# Reading a binder's interface with a Spo0A domain

The surface this minibinder covers is mostly helical, mixing greasy side chains with charged and polar ones and taking in a short loop. It belongs to the Sporulation initiation factor Spo0A C-terminal domain-containing protein from Faecalibacterium. Nothing here is measured: the structures are models, and every verdict on binding comes from a computed assessment of the interface.

Target sequence: MTLEYKITEMLLPFRLTWKNRATSDLIWAVRLVAEDANRIDAVDKEVYAVIAKARCCTWRGIESNIRRAMEQAWKHNRGYMEVLAGHPLDACPTAAEFIYICARAIIRQQTAENLKSMT

Starting binder, 88 residues: MSREERREKARKAKEVAKRLRRRVEESGLASSLSEKEKEVLFEILEELIEAYLFGLSLEGVRQAYFFYLGSGSPKSQKIFKLLEEELQ

Backbone model:
Amino acid sequence: MTLEYKITEMLLPFRLTWKNRATSDLIWAVRLVAEDANRIDAVDKEVYAVIAKARCCTWRGIESNIRRAMEQAWKHNRGYMEVLAGHPLDACPTAAEFIYICARAIIRQQTAENLKSMT
Amino acid sequence: MSREERREKARKAKEVAKRLRRRVEESGLASSLSEKEKEVLFEILEELIEAYLFGLSLEGVRQAYFFYLGSGSPKSQKIFKLLEEELQ
């Protein structure tokens, strides 16, 4: 099962628009940070610019797309976002914060994967 | 919440997590786990306790627990009951 598939599965409760660029940009961003957590320390350069270069668009456009997907997620299922964050969220997070929430959750789920098989 | 309150809740979370670990280990519920697997399990439990103290609802803790640890194992369900008792 690919990391992209696992990220997609994790995001299902948000009921995103799965065939639009914003959702695919989000999945890409989460994958980049899940593969190298240091990228979150310089998200404009290490995440948005990387995707923007591949798509021949601006990094601010990538950030805007991801924020749009995050806002959809917040509107549809704030409670699940708080589950992934591991704490209540007093306000809608930034795009970067949301990417980090998702990436950390997927990394932790992968670490715990062997525990799920204990019967 | 102030930084001081967060530190106090984090300290309390460590205290509760230590007590929960003893109960889980004494019950034999983690006896089949390697040392690395125990570290992952108890780190997750401590983070869930902290989340609860920071204001996540018990239902949110339940959802997070089963998201990470799965609900198909009797041992996993028994560990969750111990966690729930500690959160009271």
């Amino acid at each position: 099962m690919t990391l992209e598939y696992k990220i997609t599965e994790m995001l299902l409760p948000f009921r995103l628009t799965w065939k639009n660029r914003a959702t695919s940009d989000l999945i890409w961003a989460v994958r980049l940070v899940a593969e190298d957590a240091n990228r979150i320390d310089a998200v404009d350069k290490e995440v948005y610019a990387v995707i923007a270069k591949a798509r021949c668009c601006t990094w601010r456009g990538i950030e805007s797309n991801i924020r749009r997907a995050m806002e959809q997620a917040w509107k549809h299922n704030r409670g699940y976002m708080e589950v992934l964050a591991g704490h209540p969220l007093d306000a809608c997070p930034t795009a970067a914060e949301f990417i980090y929430i998702c990436a950390r959750a997927i990394i932790r789920q992968q670490t715990a994967e062997n525990l799920k098989s204990m019967t | 919440m102030s930084r001081e309150e967060r530190r106090e809740k984090a300290r309390k979370a460590k205290e509760v997590a230590k007590r929960l670990r003893r109960r889980v280990e004494e019950s034999g519920l983690a006896s089949s786990l390697s040392e690395k697997e125990k570290e992952v399990l108890f780190e997750i439990l401590e983070e869930l306790i902290e989340a609860y103290l920071f204001g996540l609802s018990l239902e949110g803790v339940r959802q997070a627990y089963f998201f990470y640890l799965g609900s198909g194992s009797p041992k996993s369900q028994k560990i969750f009951k111990l966690l729930e008792e500690e959160l009271q």

At the outset, the binder's second and third helices lie against the target's last helix, roughly Arg104 to Met118, and reach across to the target stretch from Glu82 to Gly86. Each variant is made from the best design so far and compared with it.

## A51E

What happens when Ala51, in the binder's second helix, becomes glutamate?

Prediction: Computed binding goes down. Ala51 rests against the target's loop residue Gly86, and with glutamate the model cannot place the binder reliably. A close approach to a glycine may leave little room for a longer, charged side chain.

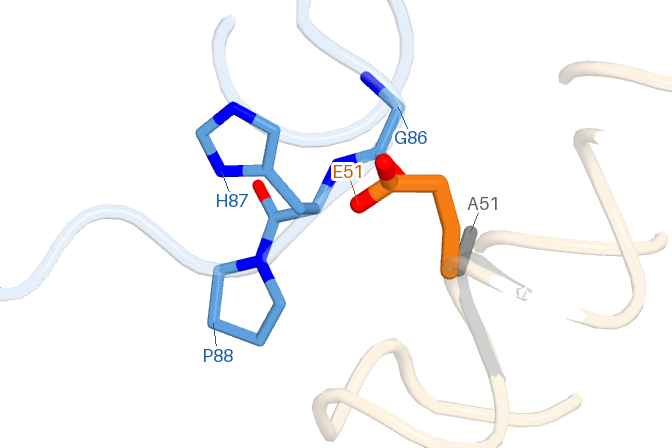
A51E laid onto the earlier pose near target Gly86, His87 and Pro88, with the old side chain gray, the new one orange and target residues blue. Dashes in these pictures mark polar contacts in a single prediction; the text counts only contacts that most of the models share.

## S73V

How does valine fare in place of the binder's loop residue Ser73?

Prediction: The replacement lowers computed binding. Serine sits against Thr119, the target's last residue, whereas the valine variant has no dependable pose. Valine is branched and lacks a hydroxyl, so it plausibly suits this polar spot less well.

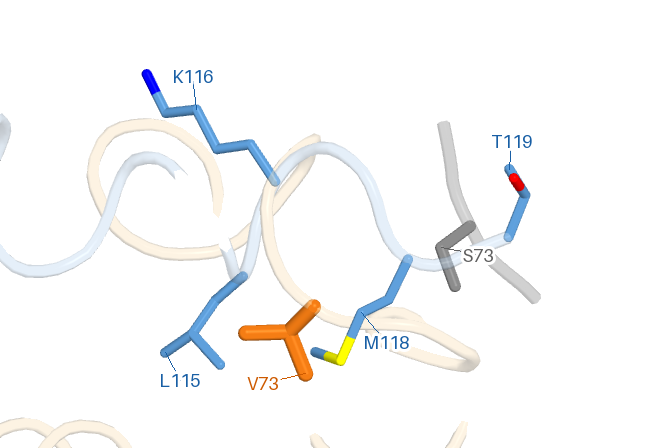
S73V laid onto the earlier pose, with target Leu115, Lys116, Met118 and Thr119.

## E37P

What does proline do at Glu37, early in the binder's second helix?

Prediction: Computed binding stays about level, and the starting design is kept. Glu37 leans on the target's Leu115, which proline only grazes. Elsewhere, binder Phe54 gains contact with target Pro88, binder Leu56 picks up target Val83, and binder Gln63 moves from Val83 to target Pro13. Binder Glu47 loses its salt bridge to target Arg104, and binder Ala51 leaves target Gly86. These gains and losses may roughly cancel.

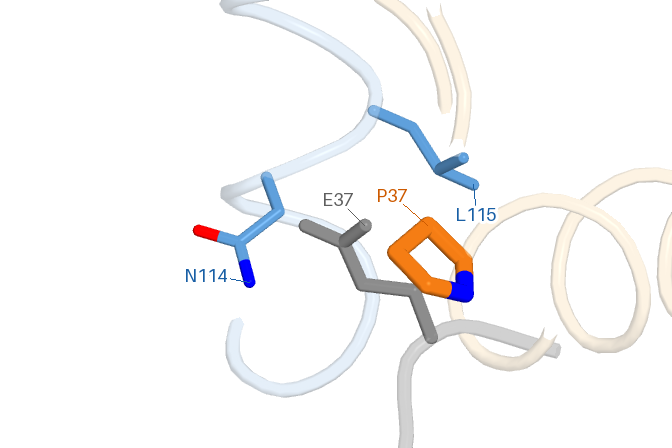
E37P beside target Asn114 and Leu115.

## E37A

And if binder Glu37 becomes alanine?

Prediction: Down goes computed binding, and the pose becomes uncertain. Lost contact with the target's Leu115 is a tempting explanation, but proline gives up most of that contact at no evident cost. The contacts do not explain the difference.

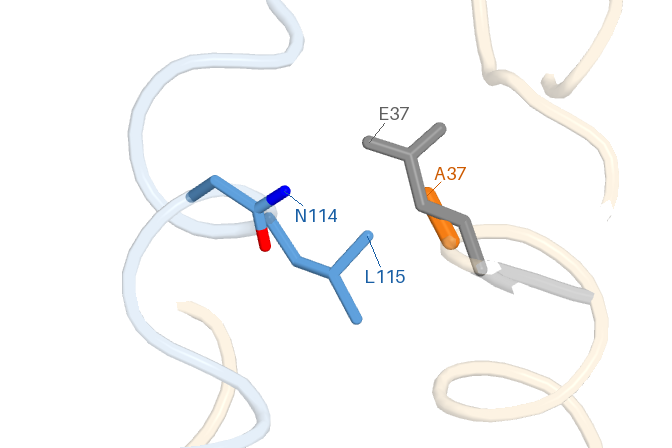
E37A with target Asn114 and Leu115.

## V40R

What comes of replacing Val40, in the binder's second helix, with arginine?

Prediction: Computed binding falls. Valine nestles against the target's Thr111, Ala112 and Leu115, but with arginine no convincing complex emerges. The target's Arg108 is nearby, so repulsion between positive charges is a reasonable guess, and arginine's length may add to the problem.

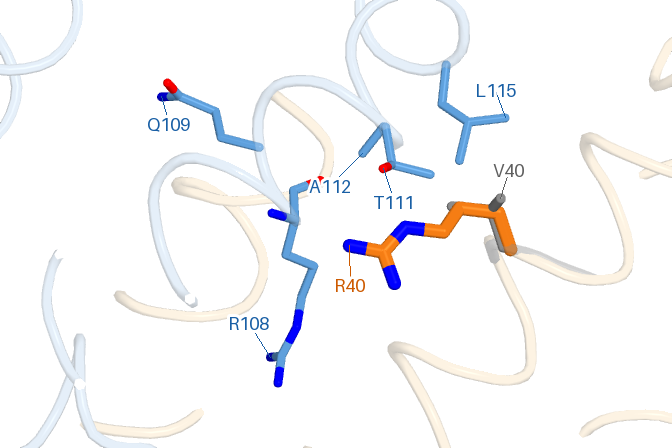
V40R laid onto the earlier pose, among target Arg108, Gln109, Thr111, Ala112 and Leu115.

## F54M

How does methionine compare with Phe54, at the far end of the binder's second helix?

Prediction: Computed binding goes up, and F54M is carried forward in the best design so far. Phenylalanine only brushes the target's Pro88, while methionine lightly touches both His87 and Pro88. A flexible side chain may follow this loop better than a rigid ring, though such faint contacts hardly explain the gain.

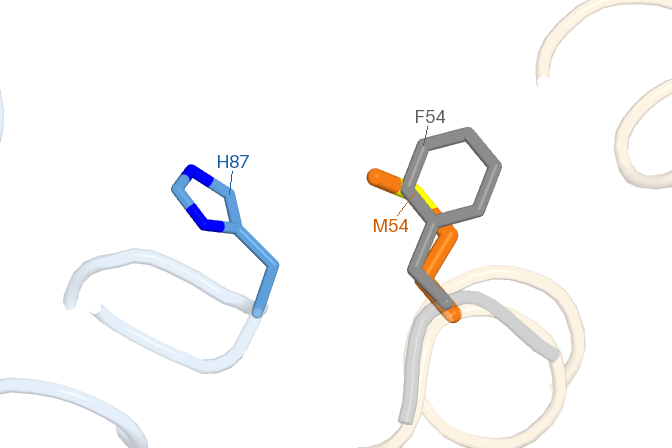
F54M next to target His87.

## Y68F

What follows when Tyr68, in the binder's third helix, becomes phenylalanine?

Prediction: This variant shows a drop in computed binding. Both rings lie against the target's Ala105, Arg108 and Gln109, so the contacts offer no explanation. The only chemical difference is tyrosine's hydroxyl, which may suit the polar surroundings, although no specific hydrogen bond is seen.

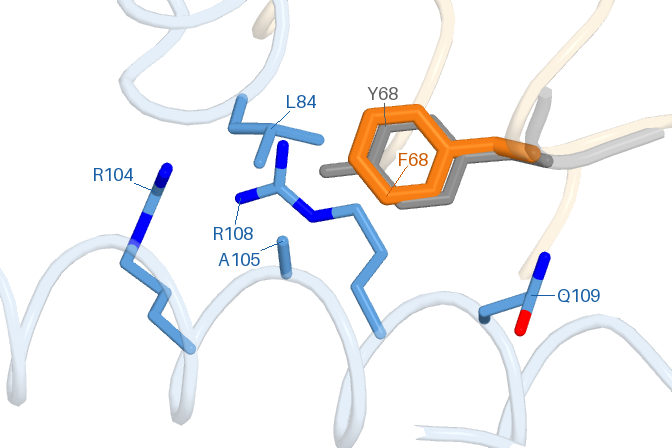
Y68F with target Leu84, Arg104, Ala105, Arg108 and Gln109.

## E47Q

What is the effect of glutamine at Glu47, midway along the binder's second helix?

Prediction: Computed binding declines. Glu47 forms a salt bridge with the target's Arg108, which glutamine scarcely reaches, and binder Gln63 also loses contact with target Val83. Glutamine has nearly the same shape as glutamate but is neutral, which suggests that the negative charge is what counts.

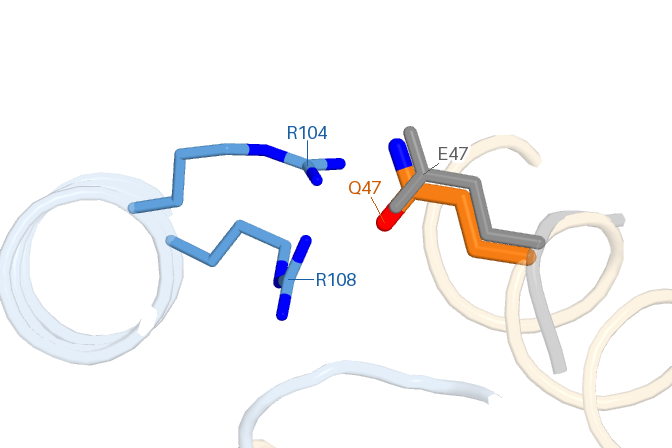
E47Q facing target Arg104 and Arg108.

## Y68A

Where does alanine in place of binder Tyr68 leave the design?

Prediction: Computed binding goes down sharply. The ring that covers the target's Ala105, Arg108 and Gln109 is gone, and the model no longer settles on a pose. Since phenylalanine at least preserves those contacts, the ring probably supplies packing that a methyl group cannot.

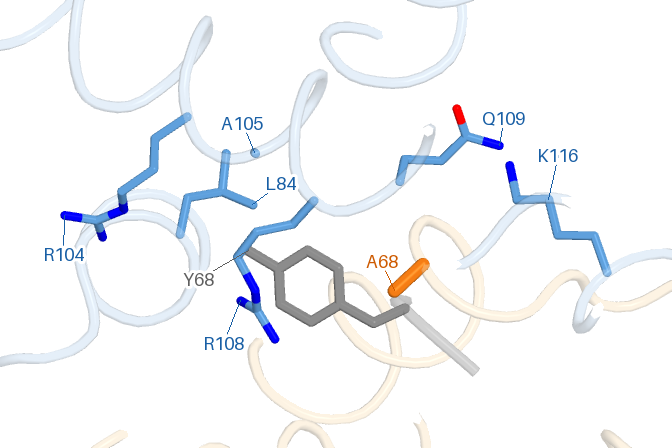
Y68A with target Leu84, Arg104, Ala105, Arg108, Gln109 and Lys116.

## V40L

How does the binder respond when Val40 becomes leucine?

Prediction: There is no real change in computed binding, so valine stays. Leucine meets the same target residues: Thr111, Ala112 and Leu115. The site seems to have room for a slightly larger hydrophobic side chain without rewarding it.

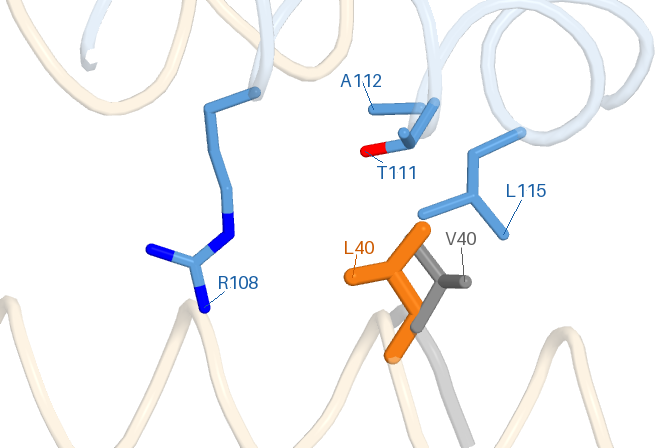
V40L against target Arg108, Thr111, Ala112 and Leu115.

## A10K

What about lysine for Ala10, in the binder's first helix?

Prediction: Computed binding is lower. Neither alanine nor lysine keeps up any contact with the target, so the interface gives no direct reason. An effect on the binder's own fold or overall charge is possible, but that is speculation.

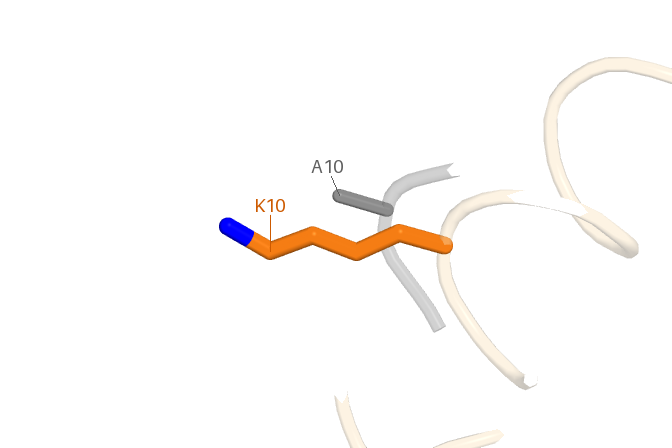
A10K, with no target residue close enough to be drawn.

## V40E

What does glutamate do in place of binder Val40?

Prediction: Computed binding goes up by a wide margin, and V40E joins F54M in the best design so far. Valine's packing against the target's Thr111, Ala112 and Leu115 gives way to a salt bridge with Arg108 and a hydrogen bond to Thr111. Charge pairing would account for the whole series at this position: positive arginine does worse, neutral leucine changes little, and negative glutamate does much better.

The rest of the interface adjusts too. Binder Leu56, Val61 and Gln63 gain contacts with target Pro88, Val83 and Pro13, respectively, while binder Ala51 leaves target Gly86 and Gln63 leaves Val83.

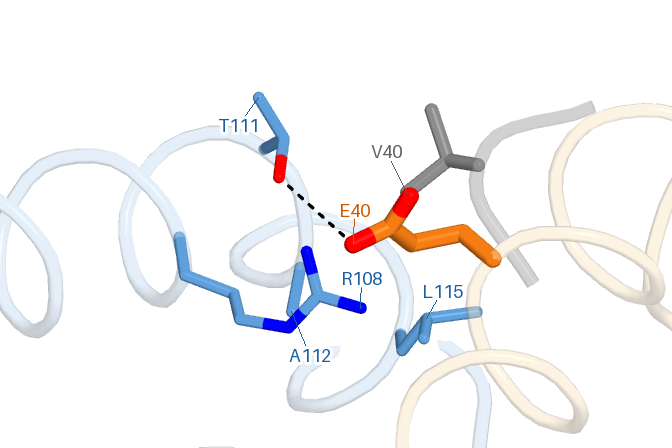
V40E with target Arg108, Thr111, Ala112 and Leu115.

## Q63L

What happens if Gln63, in the binder's third helix, becomes leucine?

Prediction: Computed binding drops steeply. In the best design so far, Gln63 lies against the target's Pro13 and Tyr80 and hydrogen-bonds to its Asn77. The leucine variant cannot be positioned with confidence. Leucine offers a greasy surface but no hydrogen bond, so the amide is probably important.

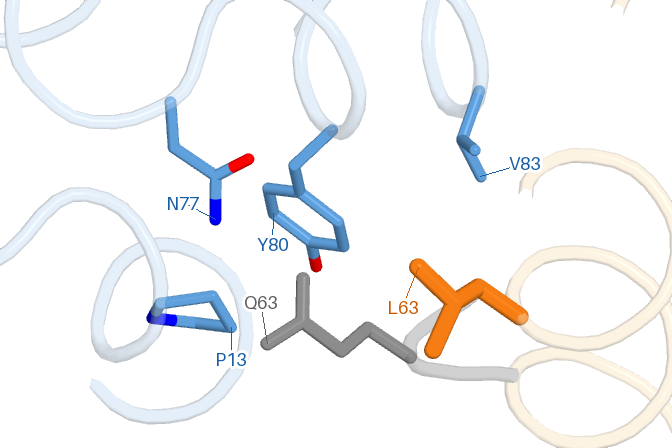
Q63L among target Pro13, Asn77, Tyr80 and Val83.

## F67G

How does glycine fare at Phe67, in the binder's third helix?

Prediction: A large fall in computed binding follows, with no trustworthy pose. Phe67 fits against the target's Met10, Ala105, Ile106 and Gln109, and a backbone hydrogen bond links it to target Lys116. Glycine likely leaves that largely hydrophobic site empty, and its flexibility may also loosen the binder's helix.

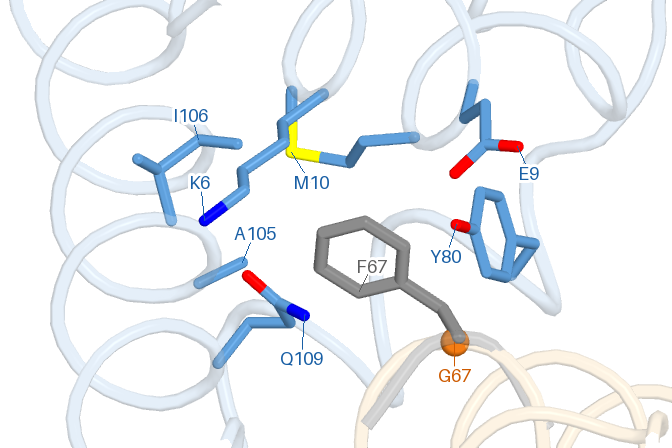
F67G laid onto the earlier pose, with target Lys6, Glu9, Met10, Tyr80, Ala105, Ile106 and Gln109.

## Q63K

What does lysine bring in place of binder Gln63?

Prediction: Computed binding goes far down, and the binder's placement is again unresolved. Lysine is polar, but it is longer than glutamine, charged, and unable to accept a hydrogen bond with its side chain. Taken with leucine, this suggests that the site formed by target Pro13, Asn77 and Tyr80 favors a neutral amide.

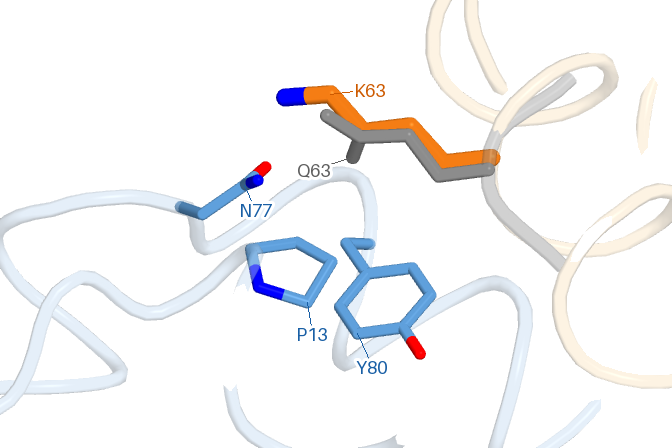
Q63K laid onto the earlier pose, near target Pro13, Asn77 and Tyr80.

## S73V

How does valine at binder Ser73 fare in a design carrying V40E/F54M?

Prediction: It cuts computed binding heavily. Here serine both touches the target's Thr119 and hydrogen-bonds to its backbone, while valine again yields no reliable pose. Valine is disfavored in both backgrounds, consistent with a preference for a small polar residue, and the hydrogen bond may explain why more is lost this time.

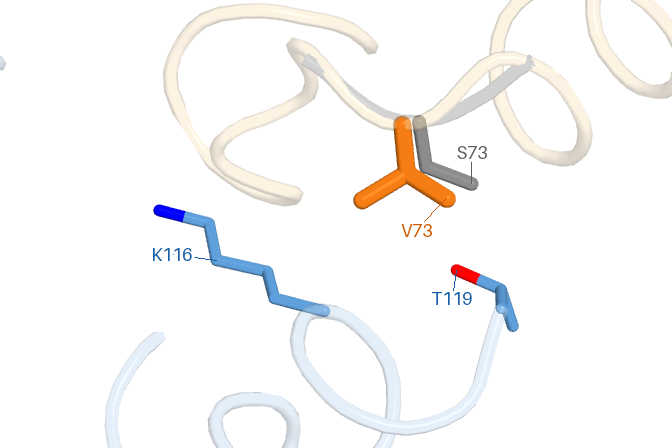
S73V laid onto the earlier pose, beside target Lys116 and Thr119.

## L41E

What results when Leu41, in the binder's second helix, becomes glutamate?

Prediction: Computed binding is much reduced, and no clear pose remains. Leu41 presses on the target's Leu115, as do binder Leu33 and Leu69. Glutamate probably puts a charge into this leucine cluster with nothing to balance it, unlike its neighbor at binder position 40, which can reach target Arg108.

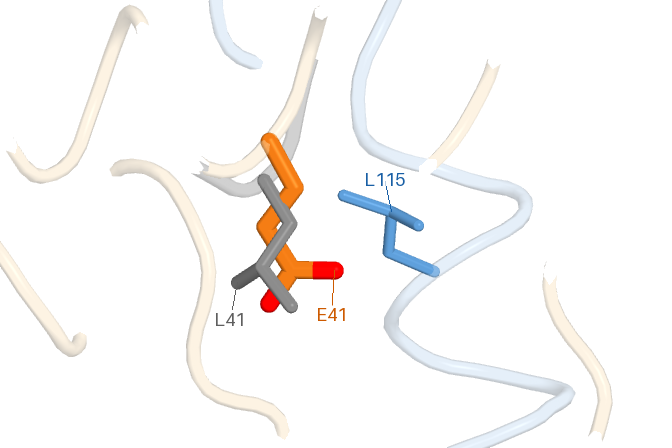
L41E laid onto the earlier pose, against target Leu115.

## Y68R

How does arginine compare with binder Tyr68?

Prediction: Computed binding goes down a long way. Tyrosine's contacts with the target's Ala105, Arg108 and Gln109 give way to an uncertain pose. Arginine is large, but it lacks the aromatic ring and would bring a positive charge close to Arg108, and both may count against it.

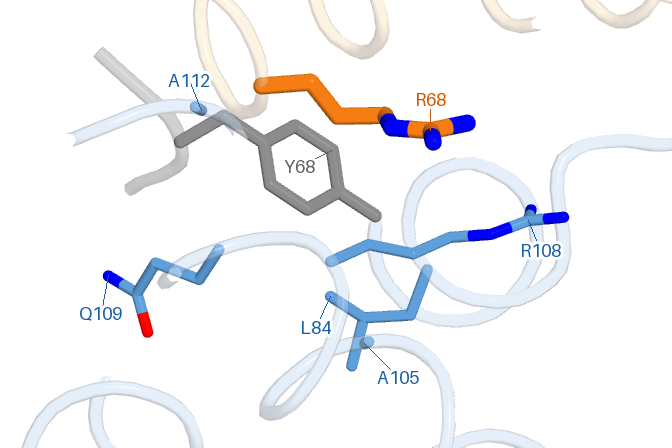
Y68R with target Leu84, Ala105, Arg108, Gln109 and Ala112.

## The best design overall

The best design is V40E/F54M. Its computed binding is far above that of the starting design, and its interface is modelled with confidence.

Final sequence: MSREERREKARKAKEVAKRLRRRVEESGLASSLSEKEKEELFEILEELIEAYLMGLSLEGVRQAYFFYLGSGSPKSQKIFKLLEEELQ

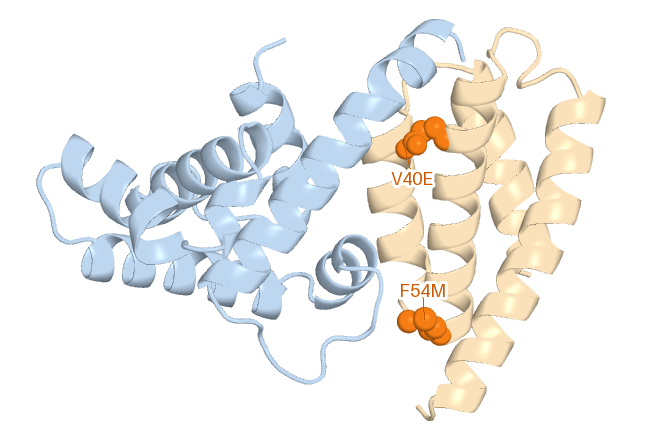
The whole final complex, with the target pale blue, the binder pale orange and the side chains that differ from the start as orange spheres.

## What this target wants from a binder

The predictions favor negative charge around the target's Arg108. Binder Glu40 and Glu47 both form salt bridges with it, and Glu40 also hydrogen-bonds to target Thr111. They disfavor neutralizing Glu47 or placing arginine nearby, at binder position 40 or 68.

For packing, they favor phenylalanine at binder position 67, against target Met10, Ala105 and Ile106, and tyrosine at 68, over target Ala105, Arg108 and Gln109. Stripping away either ring is very costly in the models, and even tyrosine's hydroxyl seems worth keeping. Binder Leu41 is best left hydrophobic, alongside Leu33 and Leu69 on target Leu115.

At the edges, the predictions favor two neutral polar residues: binder Gln63 for target Asn77, and binder Ser73 for the backbone of target Thr119. Leucine or lysine at 63 and valine at 73 are replacements to avoid. Methionine is preferred to phenylalanine at binder position 54, where it rests on target His87 and Pro88 in the final model.

The predictions also disfavor glutamate at binder position 51 and, for less clear reasons, alanine at 37 and lysine at 10. Added negative charge appears to pay off where it has a positive partner within reach.